The target is bacterio-opsin activator from Haloferacales, possibly a single domain of it.

Target sequence: MKYARLRVHHDPERRHPMHSFEMHHDDIERATLLHWNTVLDGTNAMVFRIRGDPEPFRAKLDARAATVAYALTDPVDGVFYCCVRDRATDADRRYIDAFARGTLVVVPPVAFEPDGTTRVTLVGTPADIDAAVEALPAGMRATVESVGPYRRRAGPSGPRLTDRQREAVAAAVDCGYYDSPREGTVADVAAALDVAPGTAAEHLRKAEATLMRRAVGGATDA

Starting minibinder sequence: SKKIDKEFYKMFKEIFRKLLEEDEEFSEENPELLIAKKFFGYVSIINIAIELNEEKFKEFMIKEFKKFIKEVIKEQGEEGKELIEELFELAAKM

In silico complex, binder last:
């Protein structure tokens, strides 16, 4: 599999009303979509992470006829979360059809930029990614910002897995260390890597911390 | 306040419960894409739980993620192991 990071441009009439609200409201600096699903009854359920003032955002949700339900967290360091369920629009369905065609995965987060563009990451084959870009509905177009097959090994201090951490994860998968109930042990991983059990445990711990930190977008260096 | 946090958590859990239960069969044509979708879904939920300091929910979701990984390996064998490794590498890059 490969990934592509896209910047999607929307004509104003194709842009989500909440994205347009963000663009024209100084108290909302950024919104990212972290999770979503489409329910069979034609509603969407979504989780947003928002940097900004929750009160204008709450007022907009209250005013929208499409809003079915929502809940916000109290802000911490200028960031709050919103769960929202709303009615799907025709534009939402066309966007989903273009990107989630059963051949691609849209990888969270989806960033709604103040300039009206959307940043999205797709995972799939190069041909399926190209087809999805070409199949975007009228009023939407995408530019490819970056592509890549896999994360290659970064520098020694990078946030990426080292070769040894990668080998440890592969061995842990192979021996059933991640199974429930666990079928493999740290000793099994150590044997596969030809290292001491303490060394294997350290590699696994660091690999898990690195992957979880990257996946969650948080710093763990405190 | 605390009441708002309880309502958020209730709604948040219901959204992700549907992910866990919604599509239990792999696509005949693209099982790797379904696995990738679920993988990144778990990662996203765990990230949110960590940022909200929801320790019990975080622990629950990590257990479910481990079960999911185990099921993929059991169902897909060596190809599943390679796919899971790939997905961890992709997640680390993102």
């Amino acid at each position: 599999m490969k990934y592509a990071r896209l910047r999607v441009h929307h004509d104003p009439e194709r842009r989500h009303p909440m994205h347009s609200f963000e663009m024209h409201h100084d108290d909302i600096e950024r919104a990212t979509l972290l999770h979503w699903n489409t329910v069979l009854d034609g509603t969407n359920a979504m989780v947003f992470r928002i940097r900004g003032d929750p009160e204008p955002f709450r007022a907009k949700l209250d005013a929208r006829a499409a809003t079915v339900a929502y809940a916000l967290t109290d802000p911490v360091d200028g960031v709050f979360y919103c769960c929202v369920r709303d009615r799907a629009t025709d534009a939402d369905r066309r966007y989903i059809d273009a990107f989630a065609r059963g051949t691609l995965v849209v990888v969270p987060p989806v960033a709604f930029e103040p300039d009206g563009t959307t940043r999205v990451t797709l995972v799939g084959t190069p041909a399926d990614i190209d087809a999805a870009v070409e199949a975007l509905p009228a009023g939407m177009r995408a530019t490819v910002e970056s592509v890549g097959p896999y994360r290659r090994r970064a520098g020694p201090s990078g946030p990426r897995l080292t070769d040894r951490q990668r080998e440890a994860v592969a061995a842990a998968v192979d021996c059933g260390y991640y199974d429930s109930p666990r079928e493999g042990t740290v000793a099994d991983v150590a044997a596969a890597l030809d290292v001491a059990p303490g060394t294997a445990a350290e590699h696994l711990r660091k690999a898990e911390a690195t992957l979880m930190r990257r996946a969650v977008g948080g710093a763990t260096d405190a | 306040s605390k009441k708002i946090d309880k309502e958020f958590y209730k709604m948040f859990k219901e959204i992700f419960r549907k992910l866990l239960e919604e599509d239990e069969e792999f696509s005949e044509e693209n099982p790797e894409l379904l696995i990738a979708k679920k993988f990144f879904g778990y990662v996203s939920i765990i990230n949110i739980a960590i940022e909200l300091n929801e320790e019990k929910f975080k622990e629950f979701m990590i257990k479910e993620f481990k079960k999911f990984i185990k099921e993929v390996i059991k169902e897909q064998g060596e190809e599943g192991k390679e796919l899971i490794e790939e997905l961890f590498e992709l997640a680390a890059k993102m």

All structures and binding effects described here are computed predictions, and none has been measured.

## Variant 1: M11→Y/N47→L

Binder M11, on helix 1, lies against target A69, Y70 and C83–R85, while binder N47, on helix 3, has no steady partner. With both swaps, the modelled interface deteriorates, and the starting design remains the running best. Y11 gains target A71 but loses V84 and R85, and binder I15 loses its backbone hydrogen bond to target N37. The rigid ring may fit these strands less well than methionine, though L47, still without a partner, could also contribute.

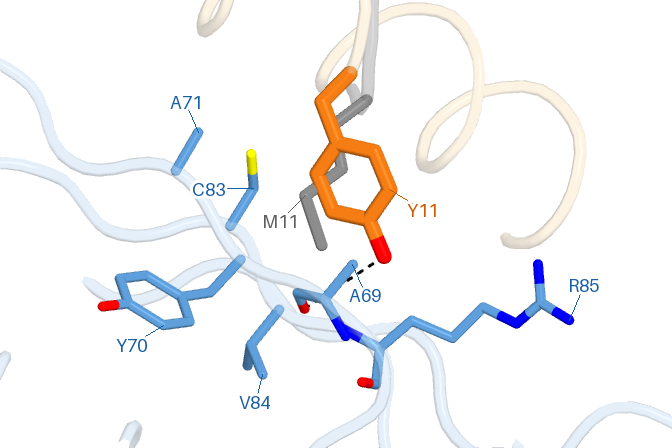
M11→Y beside target A69–A71 and C83–R85, with the old side chain gray, the new one orange and target residues blue. Only one of the repeated predictions is pictured each time, with dashes for its possible hydrogen bonds; the text counts only contacts that most of the models share.

## Variant 2: L33→S/E85→D

On helix 3, binder L33 covers target T103, L104 and V105. Binder E85, on helix 5, makes no lasting contact. Predicted binding is essentially unchanged, and neither swap is kept. S33 hydrogen-bonds to the target T103 backbone, which may offset the lost nonpolar contact.

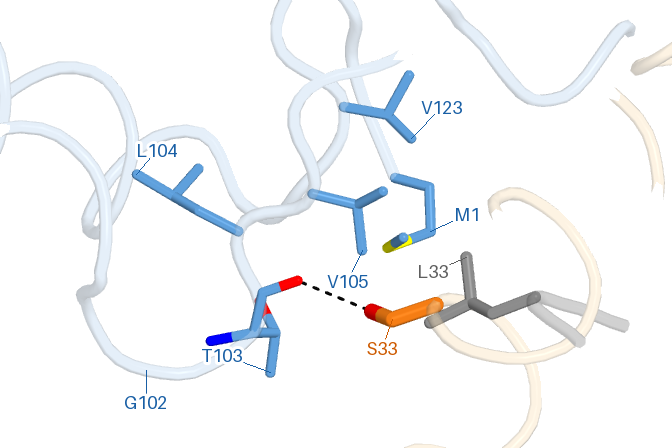
L33→S near target G102–V105.

## Variant 3: K66→F/K67→N

Neither of these lysines on binder helix 4 steadily touches the target. The modelled interface is about as good as before, so the running best stands. F66 meets target Y178, and N67 grazes Y178 and S180, but these added contacts bring no evident benefit.

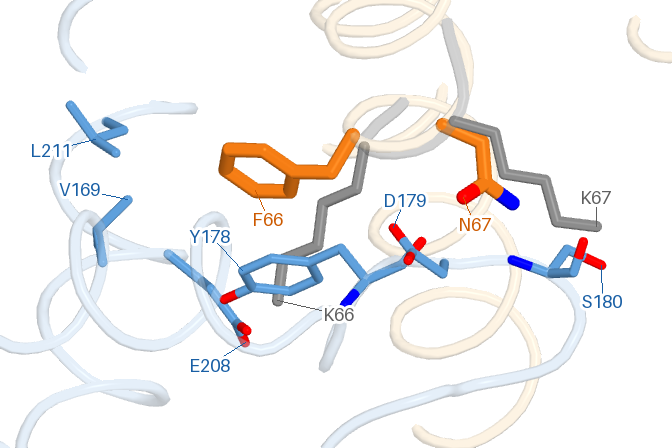
K66→F/K67→N near target Y178 and S180, with the old binder overlaid on the new pose.

## Variant 4: K18→N/I46→F

Binder K18, on helix 1, brushes target N37–L40, and binder I46, on helix 3, rests against target M212. The pair makes little difference to predicted binding and is set aside. N18 settles against target N37 and F46 stays with M212, so the swaps seem to trade like for like.

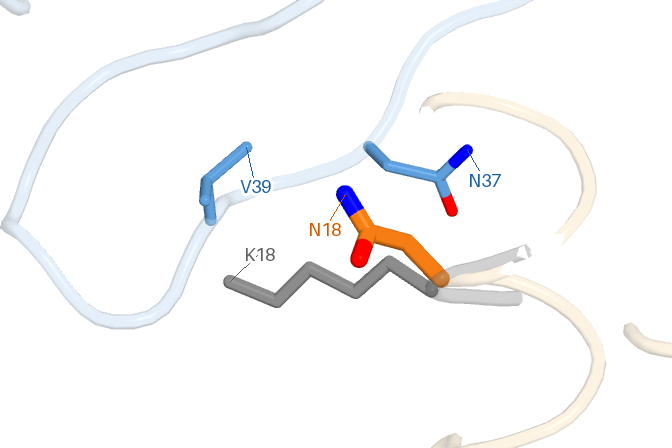
K18→N beside target N37 and V39, with the old binder overlaid on the new pose.

## Variant 5: F8→H/E85→W

Binder F8, on helix 1, nestles among target A71, T73 and Y81–C83, whereas binder E85 has no regular partner. This variant is predicted to bind more weakly and is dropped. H8 only skims target A71, W85 finds no steady contact, and the pose shifts, loosening binder I15 from the target. The smaller, more polar histidine probably fills the phenylalanine site poorly, although it is not tested alone.

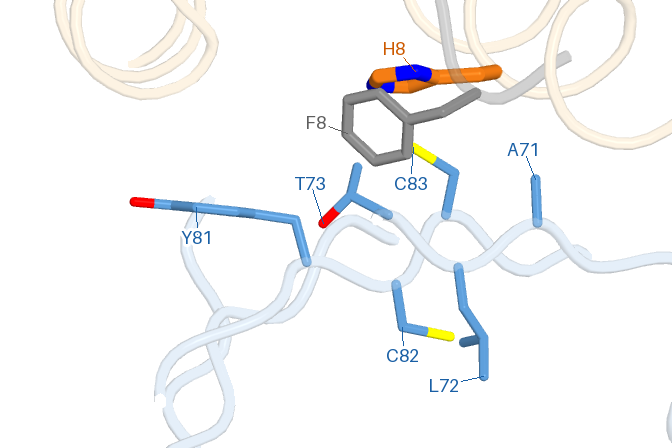
F8→H near target A71–T73 and Y81–C83.

## Variant 6: K18→E/A36→I

Binder K18 has only glancing contact with target N37–L40, and binder A36, on helix 3, touches target M1. The modelled interface improves, and both swaps enter the running best. In a shifted pose, E18 forms a salt bridge with target R85, while I36 reaches target V105 as well as M1. An acid should suit the neighboring arginine better than lysine does, and isoleucine offers more nonpolar surface than alanine. Either or both could explain the gain.

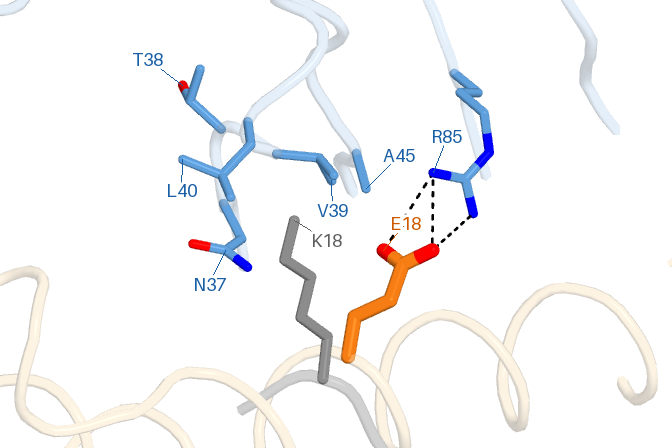
K18→E near target N37–L40 and R85.

## Variant 7: M11→R/L52→M

In the running best, binder M11 contacts target A69, Y70 and C83, and binder L52, on helix 3, leans on target Y81. Predicted binding is reduced, and the swaps are discarded. R11 retains only target C83, while M52 still meets Y81. Together with variant 1, this suggests that position 11 suits a flexible nonpolar chain better than a charge or a bulky ring.

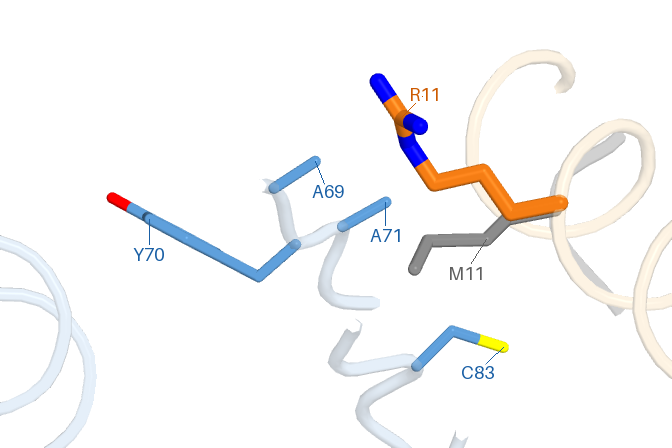
M11→R beside target A69–A71 and C83, with the old binder overlaid on the new pose.

## Variant 8: S1→R/E51→V

The binder's terminal S1 hydrogen-bonds to target D74. Its E51, on helix 3, makes a salt bridge with target R49 and a hydrogen bond to Y81. The pair is computed to be strongly unfavorable and is not kept. R1 gains a salt bridge to target D74, but V51, though still touching Y81, can make neither of glutamate's polar interactions. Their combined loss is the likeliest cause, although the swaps are not separated.

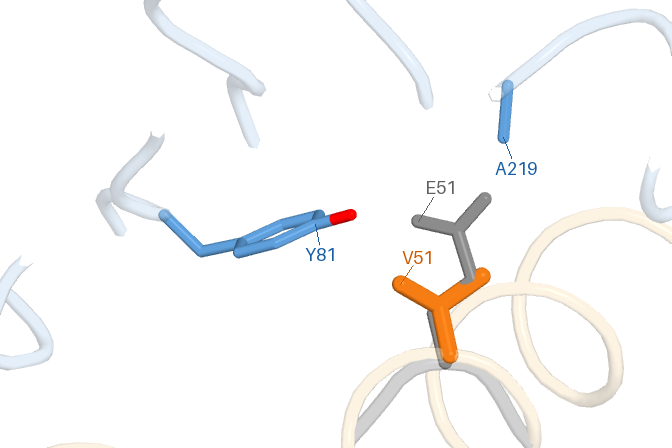
E51→V near target Y81 and A219, with the old binder overlaid on the new pose.

## Variant 9: F40→K/I48→F

Both positions lie on binder helix 3, with F40 against target V107 and V123, and I48 against target L34 and V47. The modelled interface deteriorates sharply, leaving the running best in place. The variant cannot be placed reliably on the target, so its contacts are unknown. Lysine may bring a charge onto a nonpolar patch, and phenylalanine may crowd the space that isoleucine fills.

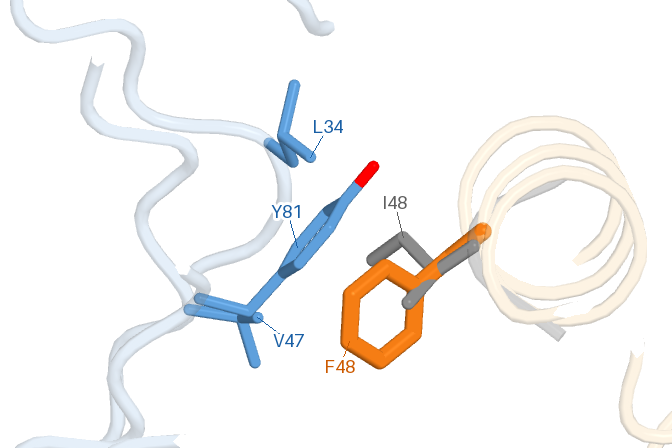
I48→F near target L34, V47 and Y81, with the variant overlaid on the earlier design's pose.

## Variant 10: I4→K/F8→Y

Binder I4, in the opening loop, grazes target L72 and D74, while binder F8 sits among target A71–T73 and Y81–C83. Predicted binding is greatly reduced, and both swaps are dropped. K4 forms a salt bridge with target D74 but also approaches the like-charged R58. Y8 loses target L72 and C82. Charge repulsion, a poorly accommodated hydroxyl, or both may be responsible.

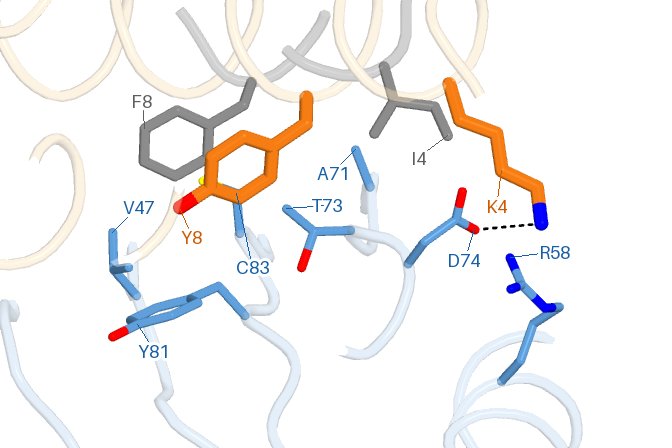
I4→K/F8→Y near target R58, A71, D74, Y81 and C83.

## Variant 11: F12→L/I15→D

On binder helix 1, F12 and I15 both touch target V47 and C83, and I15 also reaches A45. The variant is predicted to bind more weakly and is not carried forward. The pose shifts, L12 keeps only target C83, and D15 keeps A45 while forming a salt bridge with R85. Binder I48 also loses target V47. The new charge pair apparently cannot make up for the lost hydrophobic cover.

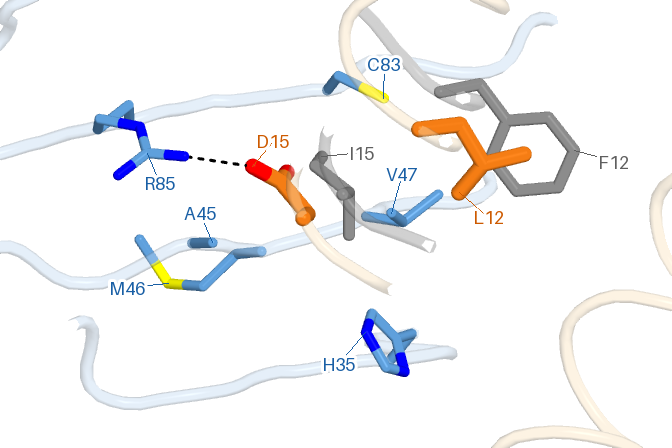
F12→L/I15→D beside target A45, V47, C83 and R85.

## Variant 12: L33→S/L52→F

Binder L33 now rests on target T103 and V105, and binder L52 on target Y81. Predicted binding stays about level, and the running best is retained. S33 again hydrogen-bonds to the target T103 backbone, and F52 spans T73 and Y81. The salt bridge from binder E51 to target R49 disappears, so either the new contacts compensate or that bridge alone does not explain variant 8.

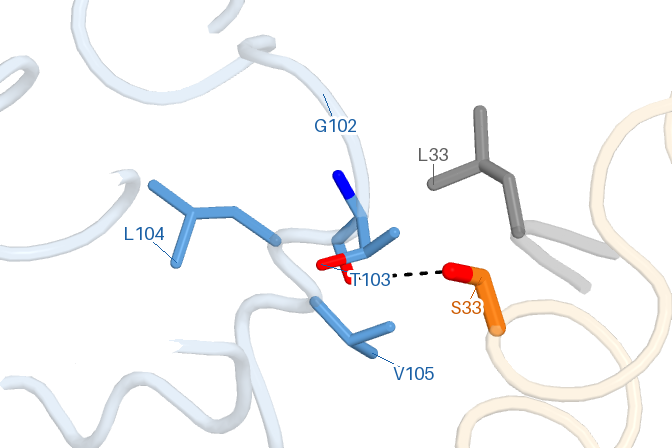
L33→S beside target G102–V105.

## Variant 13: G41→W/E86→Q

Binder G41, on helix 3, just reaches target H35. Binder E86, on helix 5, lies against target M1 and hydrogen-bonds to its backbone. The swaps are computed to be unfavorable and are discarded. W41 contacts target H35, but binder I45 loses that residue and binder I48 loses target V47. Q86 leaves target M1 for Y150. The large tryptophan may displace its helix neighbors, though the swap at 86 could also matter.

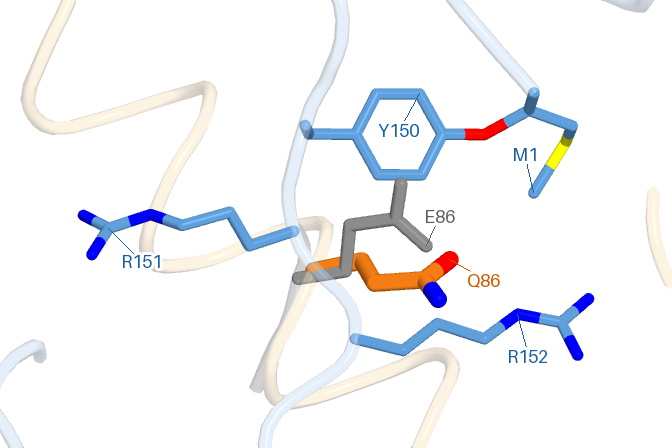
E86→Q near target M1 and Y150–R152, with the old binder overlaid on the new pose.

## Variant 14: F8→Y/F26→I

Binder F8 occupies its site among target A71–T73 and Y81–C83, while binder F26, on helix 2, has no stable target contact. This variant is predicted to bind much more weakly and is dropped. Y8 again loses target L72 and C82, and I26 gains no partner. The same large setback with different companion swaps points to the tyrosine hydroxyl, though an effect of I26 on the binder's fold remains possible.

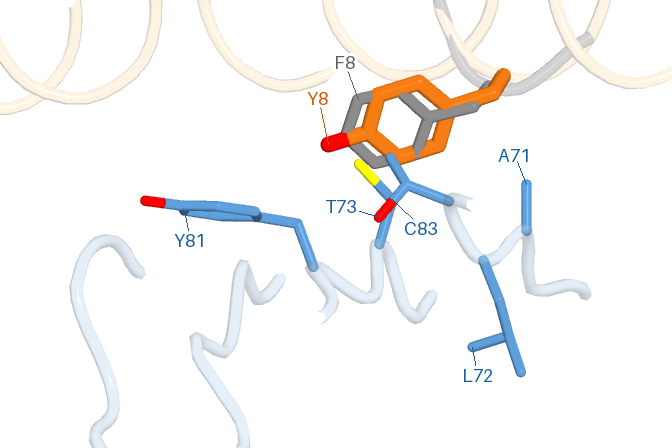
F8→Y among target A71–T73, Y81 and C83, with the old binder overlaid on the new pose.

## Variant 15: L90→I/K93→E

On binder helix 5, L90 touches target Y3, and K93 lies against target P149, close to the positive R153. Predicted binding is improved, and both swaps join the running best. The pose shifts, and I90 contacts target M1, Y3 and V123. E93 keeps target P149 and adds a salt bridge with R151. Replacing repulsion with attraction plausibly helps, as may the broader nonpolar contact, but their shares are unknown.

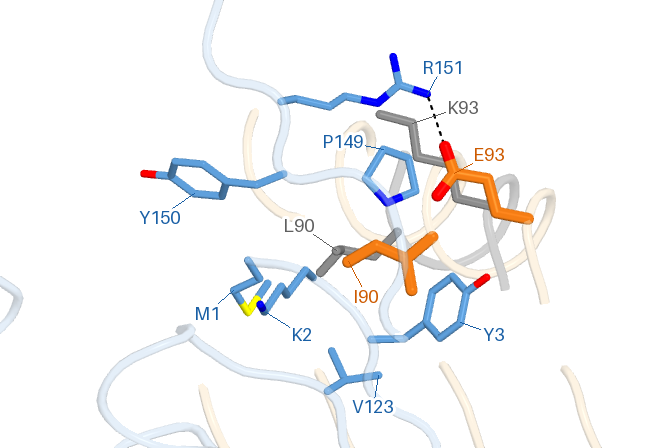
L90→I/K93→E near target M1, Y3, V123, P149 and R151.

## Variant 16: K38→Q/E86→Y

Binder K38, on helix 3, has no steady partner, and binder E86 still touches target M1 and hydrogen-bonds to its backbone. The modelled interface deteriorates, so neither swap is kept. Y86 hydrogen-bonds to the backbones of target M1, Y3 and P149, while Q38 stays unengaged. As the pose shifts, binder K37 and F40 lose target V105 and V123 respectively, and helix 1 both gains and loses contacts. These mixed changes do not clearly explain the result.

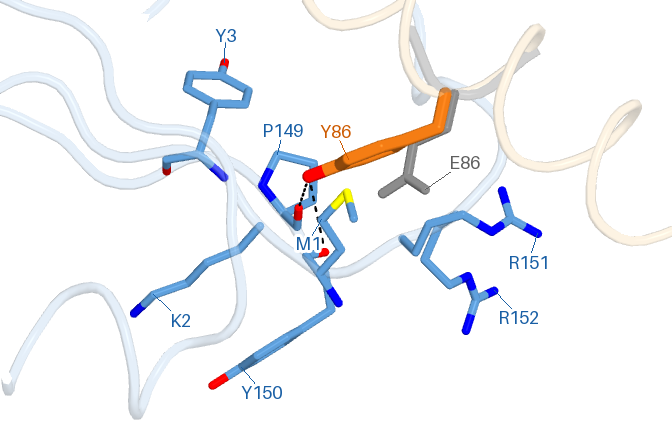
E86→Y near target M1, Y3, P149 and R151, with the old binder overlaid on the new pose.

## The resulting design

The overall best is variant 15, which carries K18→E/A36→I/L90→I/K93→E. It is predicted to bind much more tightly than the starting design, and its interface is modelled with confidence.

Final sequence: SKKIDKEFYKMFKEIFRELLEEDEEFSEENPELLIIKKFFGYVSIINIAIELNEEKFKEFMIKEFKKFIKEVIKEQGEEGKELIEELFEIAAEM

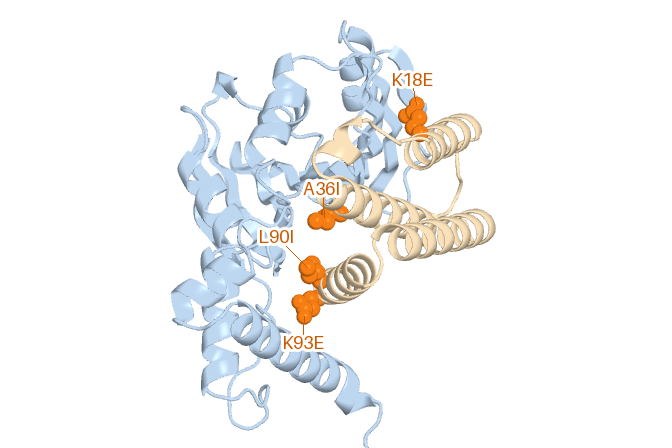
The whole final complex, with the target pale blue, the binder pale orange and side chains that differ from the start as orange spheres.

## What the predictions favor

The predictions favor nonpolar side chains fitted closely to the target's strands. On binder helix 1, that means phenylalanine at 8, flexible methionine at 11, and hydrophobic residues at 12 and 15, together covering target V47, A71 and C83. On helix 3, I36, F40 and I48 meet target V105, V107 and L34 respectively, and on helix 5, I90 meets target M1, Y3 and V123.

Around these patches, the predictions favor acids facing target arginines: binder E18 with R85, E89 and E93 with R151, and E51 with R49, where it also hydrogen-bonds to target Y81. Binder position 33 appears to accept leucine or serine, and larger aromatics at 46, 52 or 66 bring no clear predicted gain.

Because the swaps come in pairs, preferences at single positions are inferences. With that limit, the predictions argue against histidine or tyrosine at binder position 8, charges at 11, 15 or 40, bulky rings at 11, 41 or 48, valine at 51, and glutamine or tyrosine at 86.